# Designing a minibinder against an Acinetobacter DUF3757 protein

The target is a DUF3757 domain-containing protein from Acinetobacter.

Target sequence: MRNFQVIATLFLSTLCAITSQTQAQELSVVETLKQHQHWGLIQPGIACVEQYQFKPNGEVSIQSLQERVTGTYQYIISPNDFQLPAMVIHFETDNQKPDCTGSSVNQAGTSTTNFLKKGADQKIYFCDDALGKNCSVYLRPEH

Starting binder sequence: MEKEFERGGHKYKVVFDPKTMEATIYQLDAEEERSLTHKIESNVDTTSMEFLDNIAYPLYKKFKDKYGIDGDDDEQ

In silico complex, binder last:
Amino acid sequence: MRNFQVIATLFLSTLCAITSQTQAQELSVVETLKQHQHWGLIQPGIACVEQYQFKPNGEVSIQSLQERVTGTYQYIISPNDFQLPAMVIHFETDNQKPDCTGSSVNQAGTSTTNFLKKGADQKIYFCDDALGKNCSVYLRPEH
Amino acid sequence: MEKEFERGGHKYKVVFDPKTMEATIYQLDAEEERSLTHKIESNVDTTSMEFLDNIAYPLYKKFKDKYGIDGDDDEQ
Repeated sequence: MRNFQVIATLFLSTLCAITSQTQAQELSVVETLKQHQHWGLIQPGIACVEQYQFKPNGEVSIQSLQERVTGTYQYIISPNDFQLPAMVIHFETDNQKPDCTGSSVNQAGTSTTNFLKKGADQKIYFCDDALGKNCSVYLRPEH
Repeated sequence: MEKEFERGGHKYKVVFDPKTMEATIYQLDAEEERSLTHKIESNVDTTSMEFLDNIAYPLYKKFKDKYGIDGDDDEQ
């Protein structure tokens, strides 16, 4: 429903509490990511879903099959509408067990950068570039 | 706090102000001043050089895109 005049006029102003749809205001991709701590990373051709937890204190944990990684994360907010915000993860620990691809590479002490592009249905794409040209994997909310 | 570096044949400086949580990247070898300022959102310690190291690369990528400097640098 794109216009609210039908809803708001009937049961009244408390239905404007159905401004539950007011909670439908467009959130930034960073605000969208903050709505949940738990996200699953979907990778084309890989049935195994990586489980991300973004803790409010700035810590992140990632489980990829048997691999468990911990670290910290932060956002770089774009000053303009052309560039996507970035999320930077610095990995601190890695148990070096096999991940969803079977890799056991030690990620501790390294960092990754992903540019965040909002998709439909609360999906958040990880893009390789600030313009969002290459975005093959995405996060979906998990519980 | 600040960090200088060279990459792709150019010289850069990143300056971070923990009071404003703003990071600015400058191209030092440009004839005219080139800079780009970003807001940082972080709940971890932002007073270490490790923090500055971690954000320098994404700031550099965004800077290159802003000013049309060569394609992506995939050296990582």

Nothing here is measured in a lab: the structures are predicted, and each effect is judged from a computed interface score.

## The fourth strand and the helix

What happens when the binder's lysine 39 goes to glutamate and isoleucine 40 to valine?

The pair is predicted to impair binding greatly, so the starting design remains the baseline. Position 39 keeps its backbone hydrogen bond with target Ile77, but the shorter Val40 loses the packing against target Ile76 and only grazes target Tyr75. Three nearby binder residues also lose contacts. Either the lost methyl group or the reversed charge could be responsible.

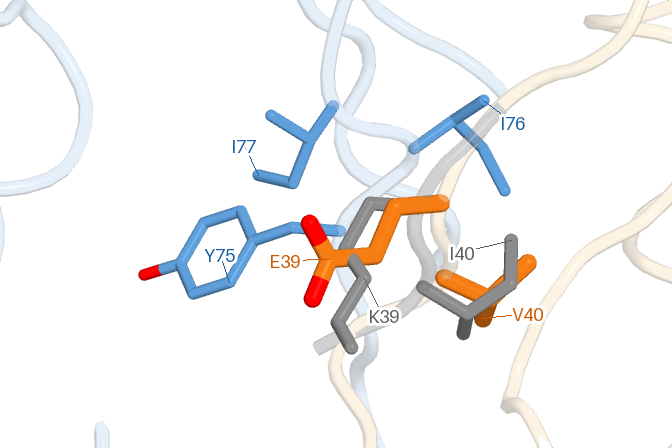
Lysine 39 to glutamate and isoleucine 40 to valine, with old side chains gray, new ones orange, and target Tyr75, Ile76 and Ile77 blue. Here and below, any dashes link polar atoms that lie close in one sampled model; the text counts only contacts that most of the models share.

How does the binder fare with isoleucine 40 to valine, leucine 59 to asparagine and lysine 62 to glutamate?

This variant is far inferior by the score and is dropped. Val40 still reaches target Ile76 here, but the polar Asn59 hardly does. Glu62 gives up the lysine's contacts with target Ile76, Leu84 and Phe115, gaining Ser78 and Ala130. Poorer cover of a hydrophobic patch is a plausible cause, though no swap is isolated.

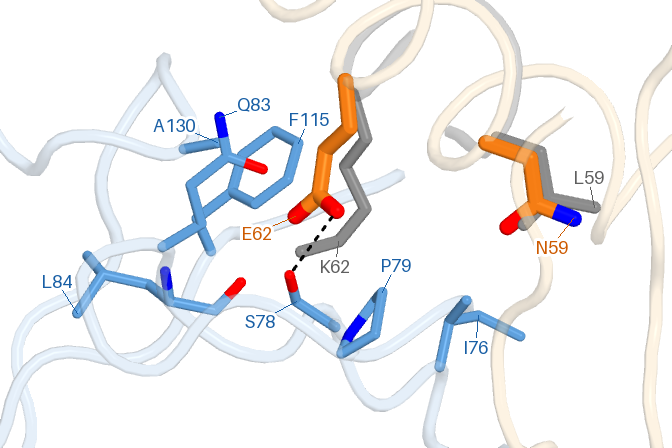
Lysine 62 to glutamate and leucine 59 to asparagine, near target Ile76, Ser78, Gln83 and Phe115.

Does one extra methylene matter, in aspartate 65 to glutamate?

The swap is expected to enhance affinity, and it enters the baseline. On the binder's helix, Asp65 only brushes target Gln83 and Leu131. Glu65 packs against target Ala130 and Leu131 and hydrogen-bonds to the backbone of both. The longer reach apparently outweighs its closeness to the like charge of target Asp129.

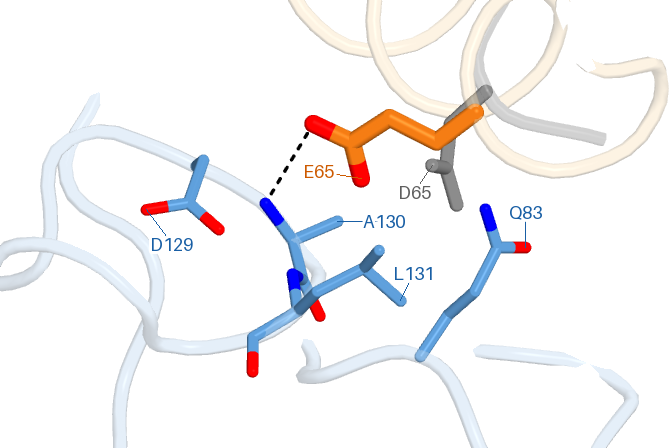
Aspartate 65 to glutamate, with target Gln83, Asp129, Ala130 and Leu131.

What follows from changing glutamate 41 to leucine on the binder's strand?

It is predicted to be severely damaging and is not kept. Glu41 forms a salt bridge with target Lys34, pairs with the backbone of target Tyr75 and packs against target Tyr75 and Ile77. The variant cannot be placed reliably on the target, so its contacts are unknown. Loss of the salt bridge is a likely explanation.

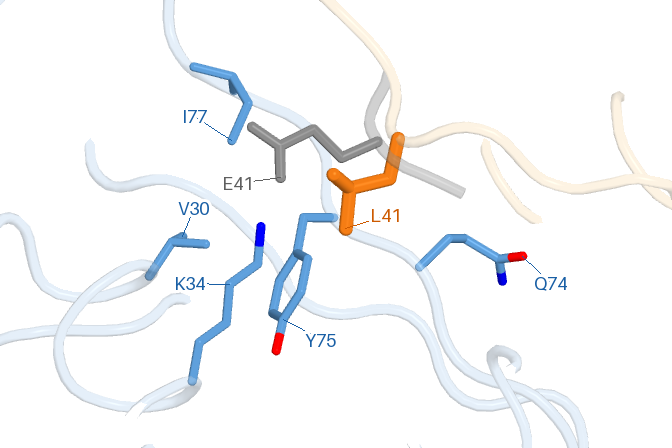
Glutamate 41 to leucine, laid onto the earlier design's pose, with target Val30, Lys34, Tyr75 and Ile77.

What about lysine 39 to glutamine together with lysine 66 to tyrosine?

The combination is predicted to improve binding, and both swaps carry forward. Gln39 keeps the backbone bond to target Ile77. Where Lys66 scarcely meets target Gln83, the ring of Tyr66 rests against target Phe82 and Gln83. That packing may explain the gain, but the two swaps are not tested apart.

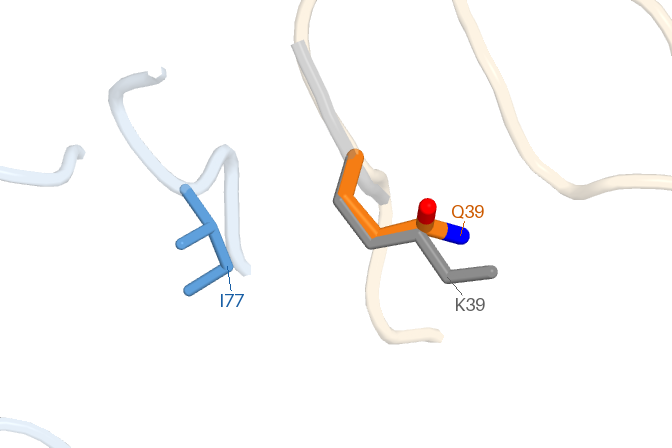
Lysine 39 to glutamine, opposite target Ile77.

How do histidine 38 to tyrosine and glutamine 39 to arginine compare with this baseline?

They are expected to reduce affinity sharply, and neither is kept. Tyr38 adds target Ser78 to the histidine's partners, Ile76 and Pro79, while Arg39 adds packing against target Ile77. Elsewhere some contacts form and others vanish, including the packing of binder Glu50 against target His90. The contacts do not clearly explain so large a drop.

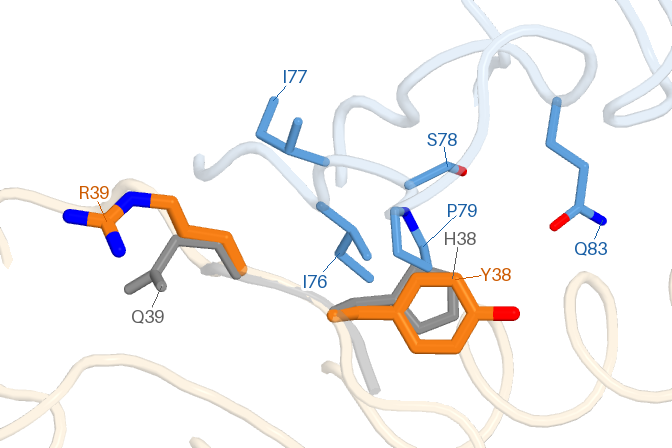
Histidine 38 to tyrosine and glutamine 39 to arginine, along target Ile76, Ile77, Ser78 and Pro79.

## The helix face and its neighbors

What is the effect of asparagine 54 to leucine?

This swap is predicted to diminish binding greatly, leaving the baseline as it is. Asn54 lies against target His90 and hydrogen-bonds to target Ser111. Leu54 instead meets target Gln83, Ala86, Thr113 and Phe115, and binder Glu50 loses its hold on target His90. Such different partners suggest that, in this sequence, the helix settles into another position.

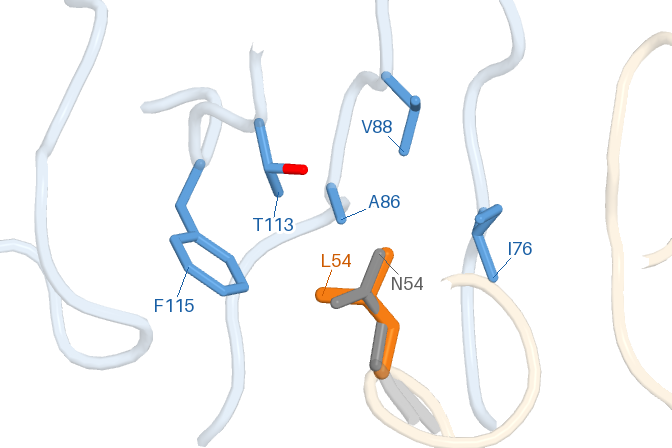
Asparagine 54 to leucine, with the old binder laid onto the new pose, near target Ala86, Val88, Thr113 and Phe115.

And if histidine 38 to phenylalanine, asparagine 54 to leucine and lysine 62 to tyrosine come together?

The variant is superior by the score and becomes the baseline. Tyr62 hydrogen-bonds to the target backbone at Ile76, Leu84 and Ala86, where the lysine bonds only at Leu84. It also packs widely, reaching target Ile76, Phe115 and Ala130 among others. Phe38 adds contact with target Ser78, and Leu54 now lies on target Gln74, Val88 and His90.

The aromatic residues may hold the helix in place so that leucine fits, although no single swap can be credited. A swap that scores badly alone can still belong to a favorable set.

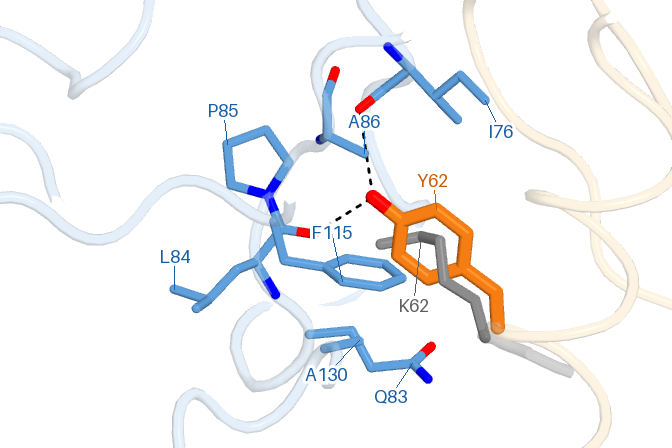
Lysine 62 to tyrosine, among target Ile76, Leu84, Ala86, Phe115 and Ala130.

Does moving a side chain's branch point, with leucine 59 to isoleucine, make a difference?

The swap is predicted to be tolerated, without a gain, so Leu59 stays. Both residues pack against target Ile76, which suggests that either hydrophobic shape serves here.

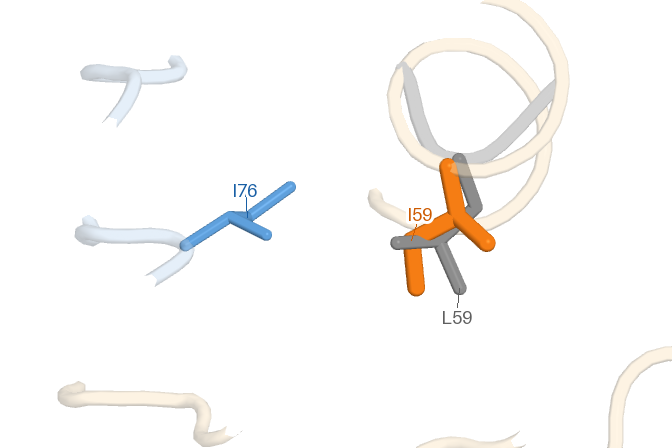
Leucine 59 to isoleucine, beside target Ile76.

What comes of glutamine 39 to alanine with tyrosine 62 to phenylalanine?

Predicted binding is about the same, and the baseline stands. Ala39 retains the backbone bond to target Ile77. Lacking a hydroxyl, Phe62 loses the tyrosine's bonds to the target backbone, yet it fills the same pocket and also touches target Pro85. The ring's packing therefore seems to matter more than those bonds.

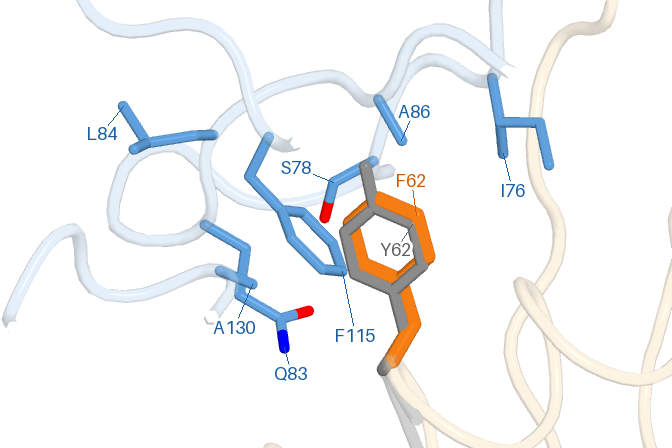
Tyrosine 62 to phenylalanine, with target Ile76, Ser78, Leu84, Ala86 and Phe115.

How does the design respond to glutamate 41 to leucine plus proline 58 to tyrosine?

The pair is predicted to impair binding severely and is discarded. Leu41 keeps the backbone pairing with target Tyr75 but cannot form the salt bridge with target Lys34. Tyr58 touches the same target residues as the proline: Ile76, Val88 and Thr113. Its bulk may contribute, but the earlier result for Leu41 alone points to the missing charge.

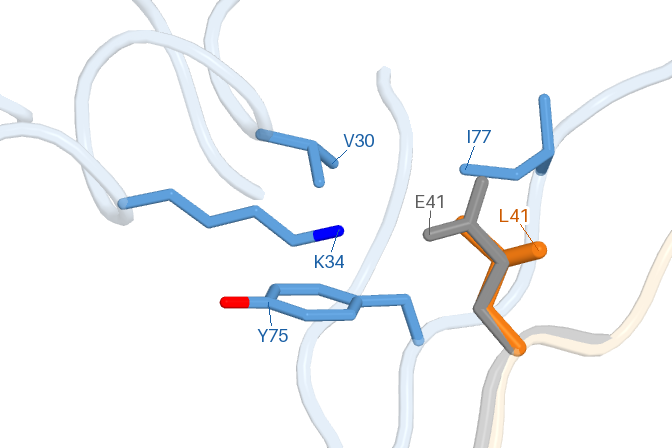
Glutamate 41 to leucine, near target Val30, Lys34, Tyr75 and Ile77.

## The strand and its adjoining loop

What do phenylalanine 38 to tyrosine and valine 44 to alanine do?

By the score they make little difference, and they are not adopted. Tyr38 keeps the packing against target Ile76, Ser78 and Pro79 and adds a hydrogen bond to target Gln83, while binder Tyr62 loses its own bond to that residue. In the binder's loop, Ala44 no longer reaches target Thr72. Gains and losses may cancel, but Tyr38 appears acceptable in this setting, despite the earlier result alongside Arg39.

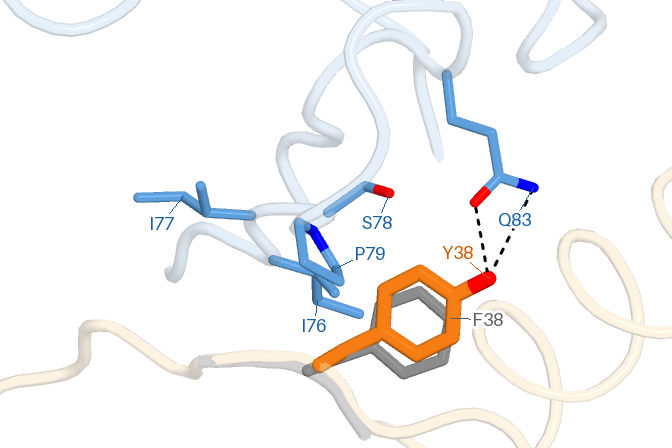
Phenylalanine 38 to tyrosine, with target Ile76, Ser78, Pro79 and Gln83.

Where do asparagine 43 to proline and tyrosine 62 to lysine leave the design?

It is far inferior by the score, so the baseline holds. Pro43 loses the hydrogen bond to the backbone of target Pro56 and rests on target Asn57 and Gly58. Lys62 makes several hydrogen bonds, but of the ring's broad packing it retains only target Phe115. An underfilled pocket is a reasonable inference, though proline may also strain the loop.

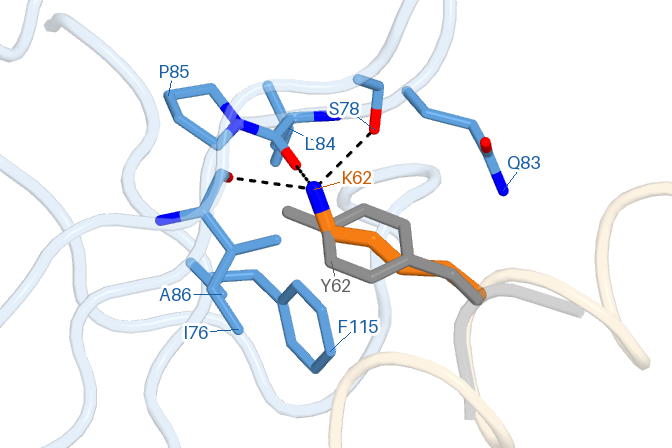
Tyrosine 62 to lysine, among target Ile76, Ser78, Gln83, Leu84 and Phe115.

Do glutamine 39 to isoleucine and valine 44 to arginine shift the prediction?

Expected affinity is essentially unchanged, and neither swap is carried forward. Ile39 preserves the backbone bond with target Ile77. Arg44 packs against target Thr72 as the valine does and adds a hydrogen bond to it. That bond may only repay the cost of restraining a long, well-hydrated side chain.

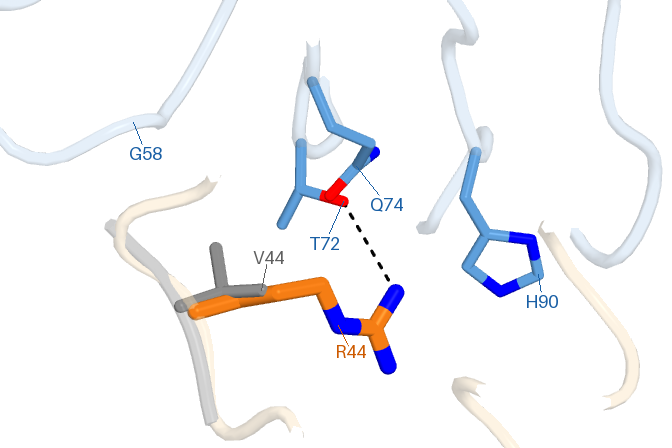
Valine 44 to arginine, near target Gly58, Thr72, Gln74 and His90.

What does asparagine 43 to glutamate do on its own?

It is predicted to be tolerated, with no advantage, so Asn43 remains. Glu43 loses the bond to the backbone of target Pro56 and packs against target Asn57 and Gly58, much as Pro43 does. That bond thus looks dispensable, and the earlier drop more likely comes from Lys62 or from proline's rigidity.

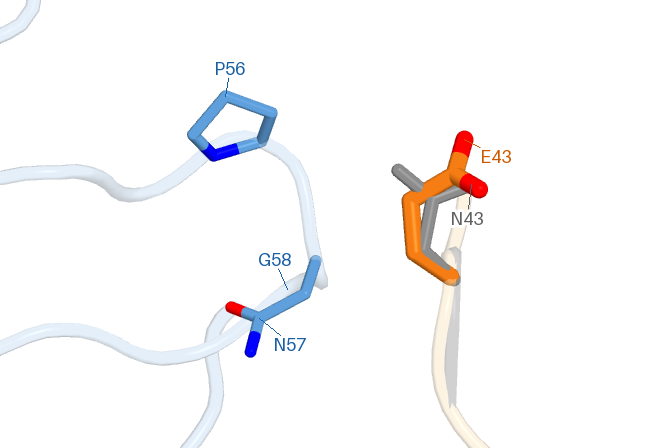
Asparagine 43 to glutamate, beside target Pro56, Asn57 and Gly58.

How does glutamine 39 to serine fare alongside leucine 59 to methionine?

The variant is level with the baseline by the score and does not replace it. Ser39 maintains the bond to target Ile77, as suits an interaction between backbones. Met59 makes only glancing contact with target Ile76, but binder Ile55 now packs there and may compensate.

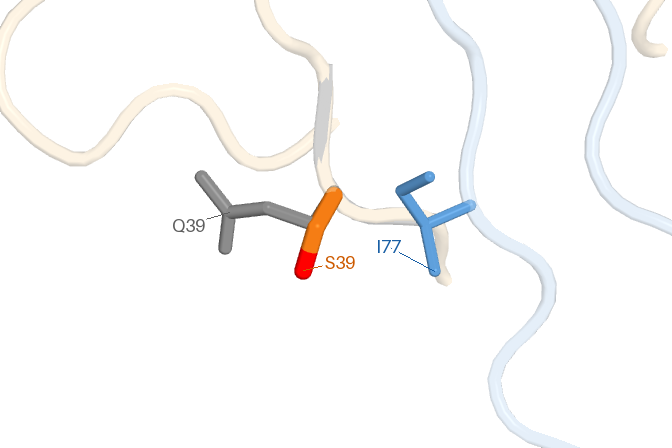
Glutamine 39 to serine, opposite target Ile77.

What results from threonine 37 to glutamate and glutamate 41 to aspartate?

Predicted binding hardly moves, and the baseline is retained. Position 37 only skims target Pro79 with either residue. Asp41, though shorter, keeps both the salt bridge with target Lys34 and the pairing with target Tyr75. Set beside the leucine variants, this suggests that charge matters more than length at position 41.

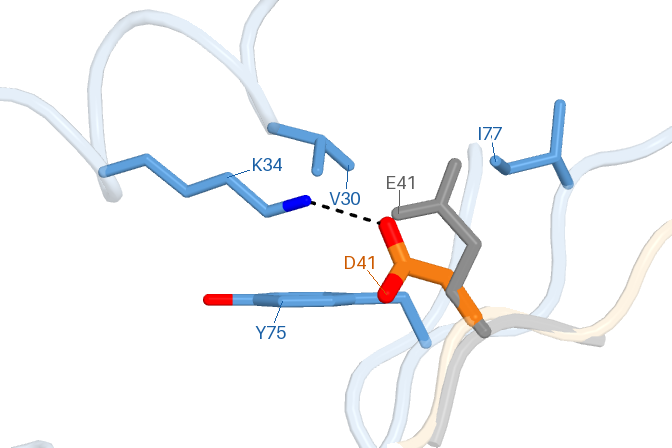
Glutamate 41 to aspartate, with target Val30, Lys34, Tyr75 and Ile77.

What is the outcome of phenylalanine 38 to isoleucine with lysine 61 to glutamine?

The pair is expected to reduce affinity and is set aside. Ile38 touches target Pro79 but loses the ring's contacts with target Ile76 and Ser78. Gln61 still lies against target Phe115 but lacks the lysine's hydrogen bond to the backbone of target Asp128. Binder Leu59 also loses its packing against target Ile76. Either swap could account for the decline.

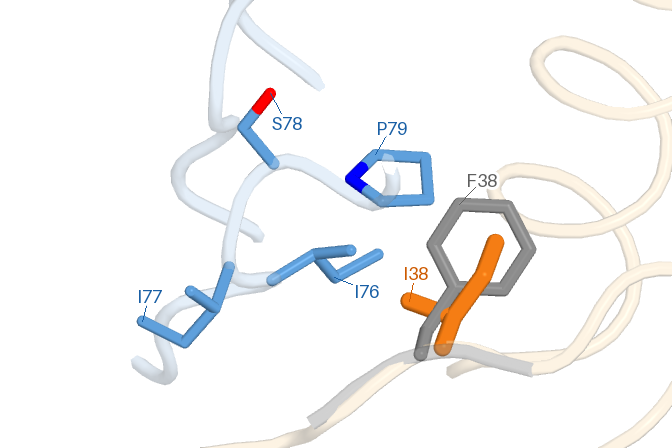
Phenylalanine 38 to isoleucine, along target Ile76, Ile77, Ser78 and Pro79.

## The interface as a whole

The best design overall is far superior to the start by the score, and its interface is predicted with confidence. It carries histidine 38 to phenylalanine, lysine 39 to glutamine, asparagine 54 to leucine, lysine 62 to tyrosine, aspartate 65 to glutamate and lysine 66 to tyrosine.

Final binder sequence: MEKEFERGGHKYKVVFDPKTMEATIYQLDAEEERSLTFQIESNVDTTSMEFLDLIAYPLYKYFKEYYGIDGDDDEQ

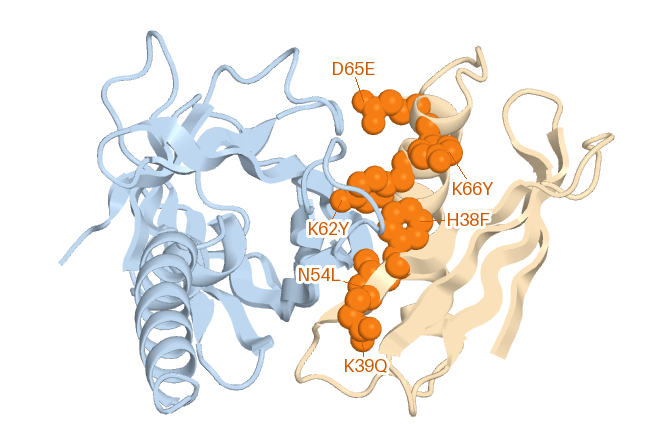
The final complex, with the target pale blue, the binder pale orange and the side chains that differ from the start as orange spheres.

The predictions favor a binder strand whose backbone pairs with target Tyr75 and Ile77, with glutamate or aspartate at position 41 facing target Lys34. They also favor hydrophobic cover for target Ile76, supplied here by an aromatic residue at binder position 38, Ile40, Pro58 and a leucine or similar residue at 59.

On the binder's helix, the favored designs place tyrosine or phenylalanine at 62, in the pocket lined by target Ile76, Leu84, Ala86 and Phe115. Glutamate at 65 reaches the backbone of target Ala130 and Leu131, Tyr66 meets target Phe82, and Lys61 bonds to the backbone of target Asp128. Leu54 is favored only in the company of Phe38 and Tyr62. Binder positions 37, 43 and 44 allow some variety, as does 39 among uncharged residues.

The predictions argue most clearly against leucine at 41, and against leucine at 54 on its own. With less certainty, because these swaps come in combinations, they disfavor a charged residue at 62, valine at 40, glutamate or arginine at 39, asparagine at 59, proline at 43, tyrosine at 58, isoleucine at 38 and glutamine at 61.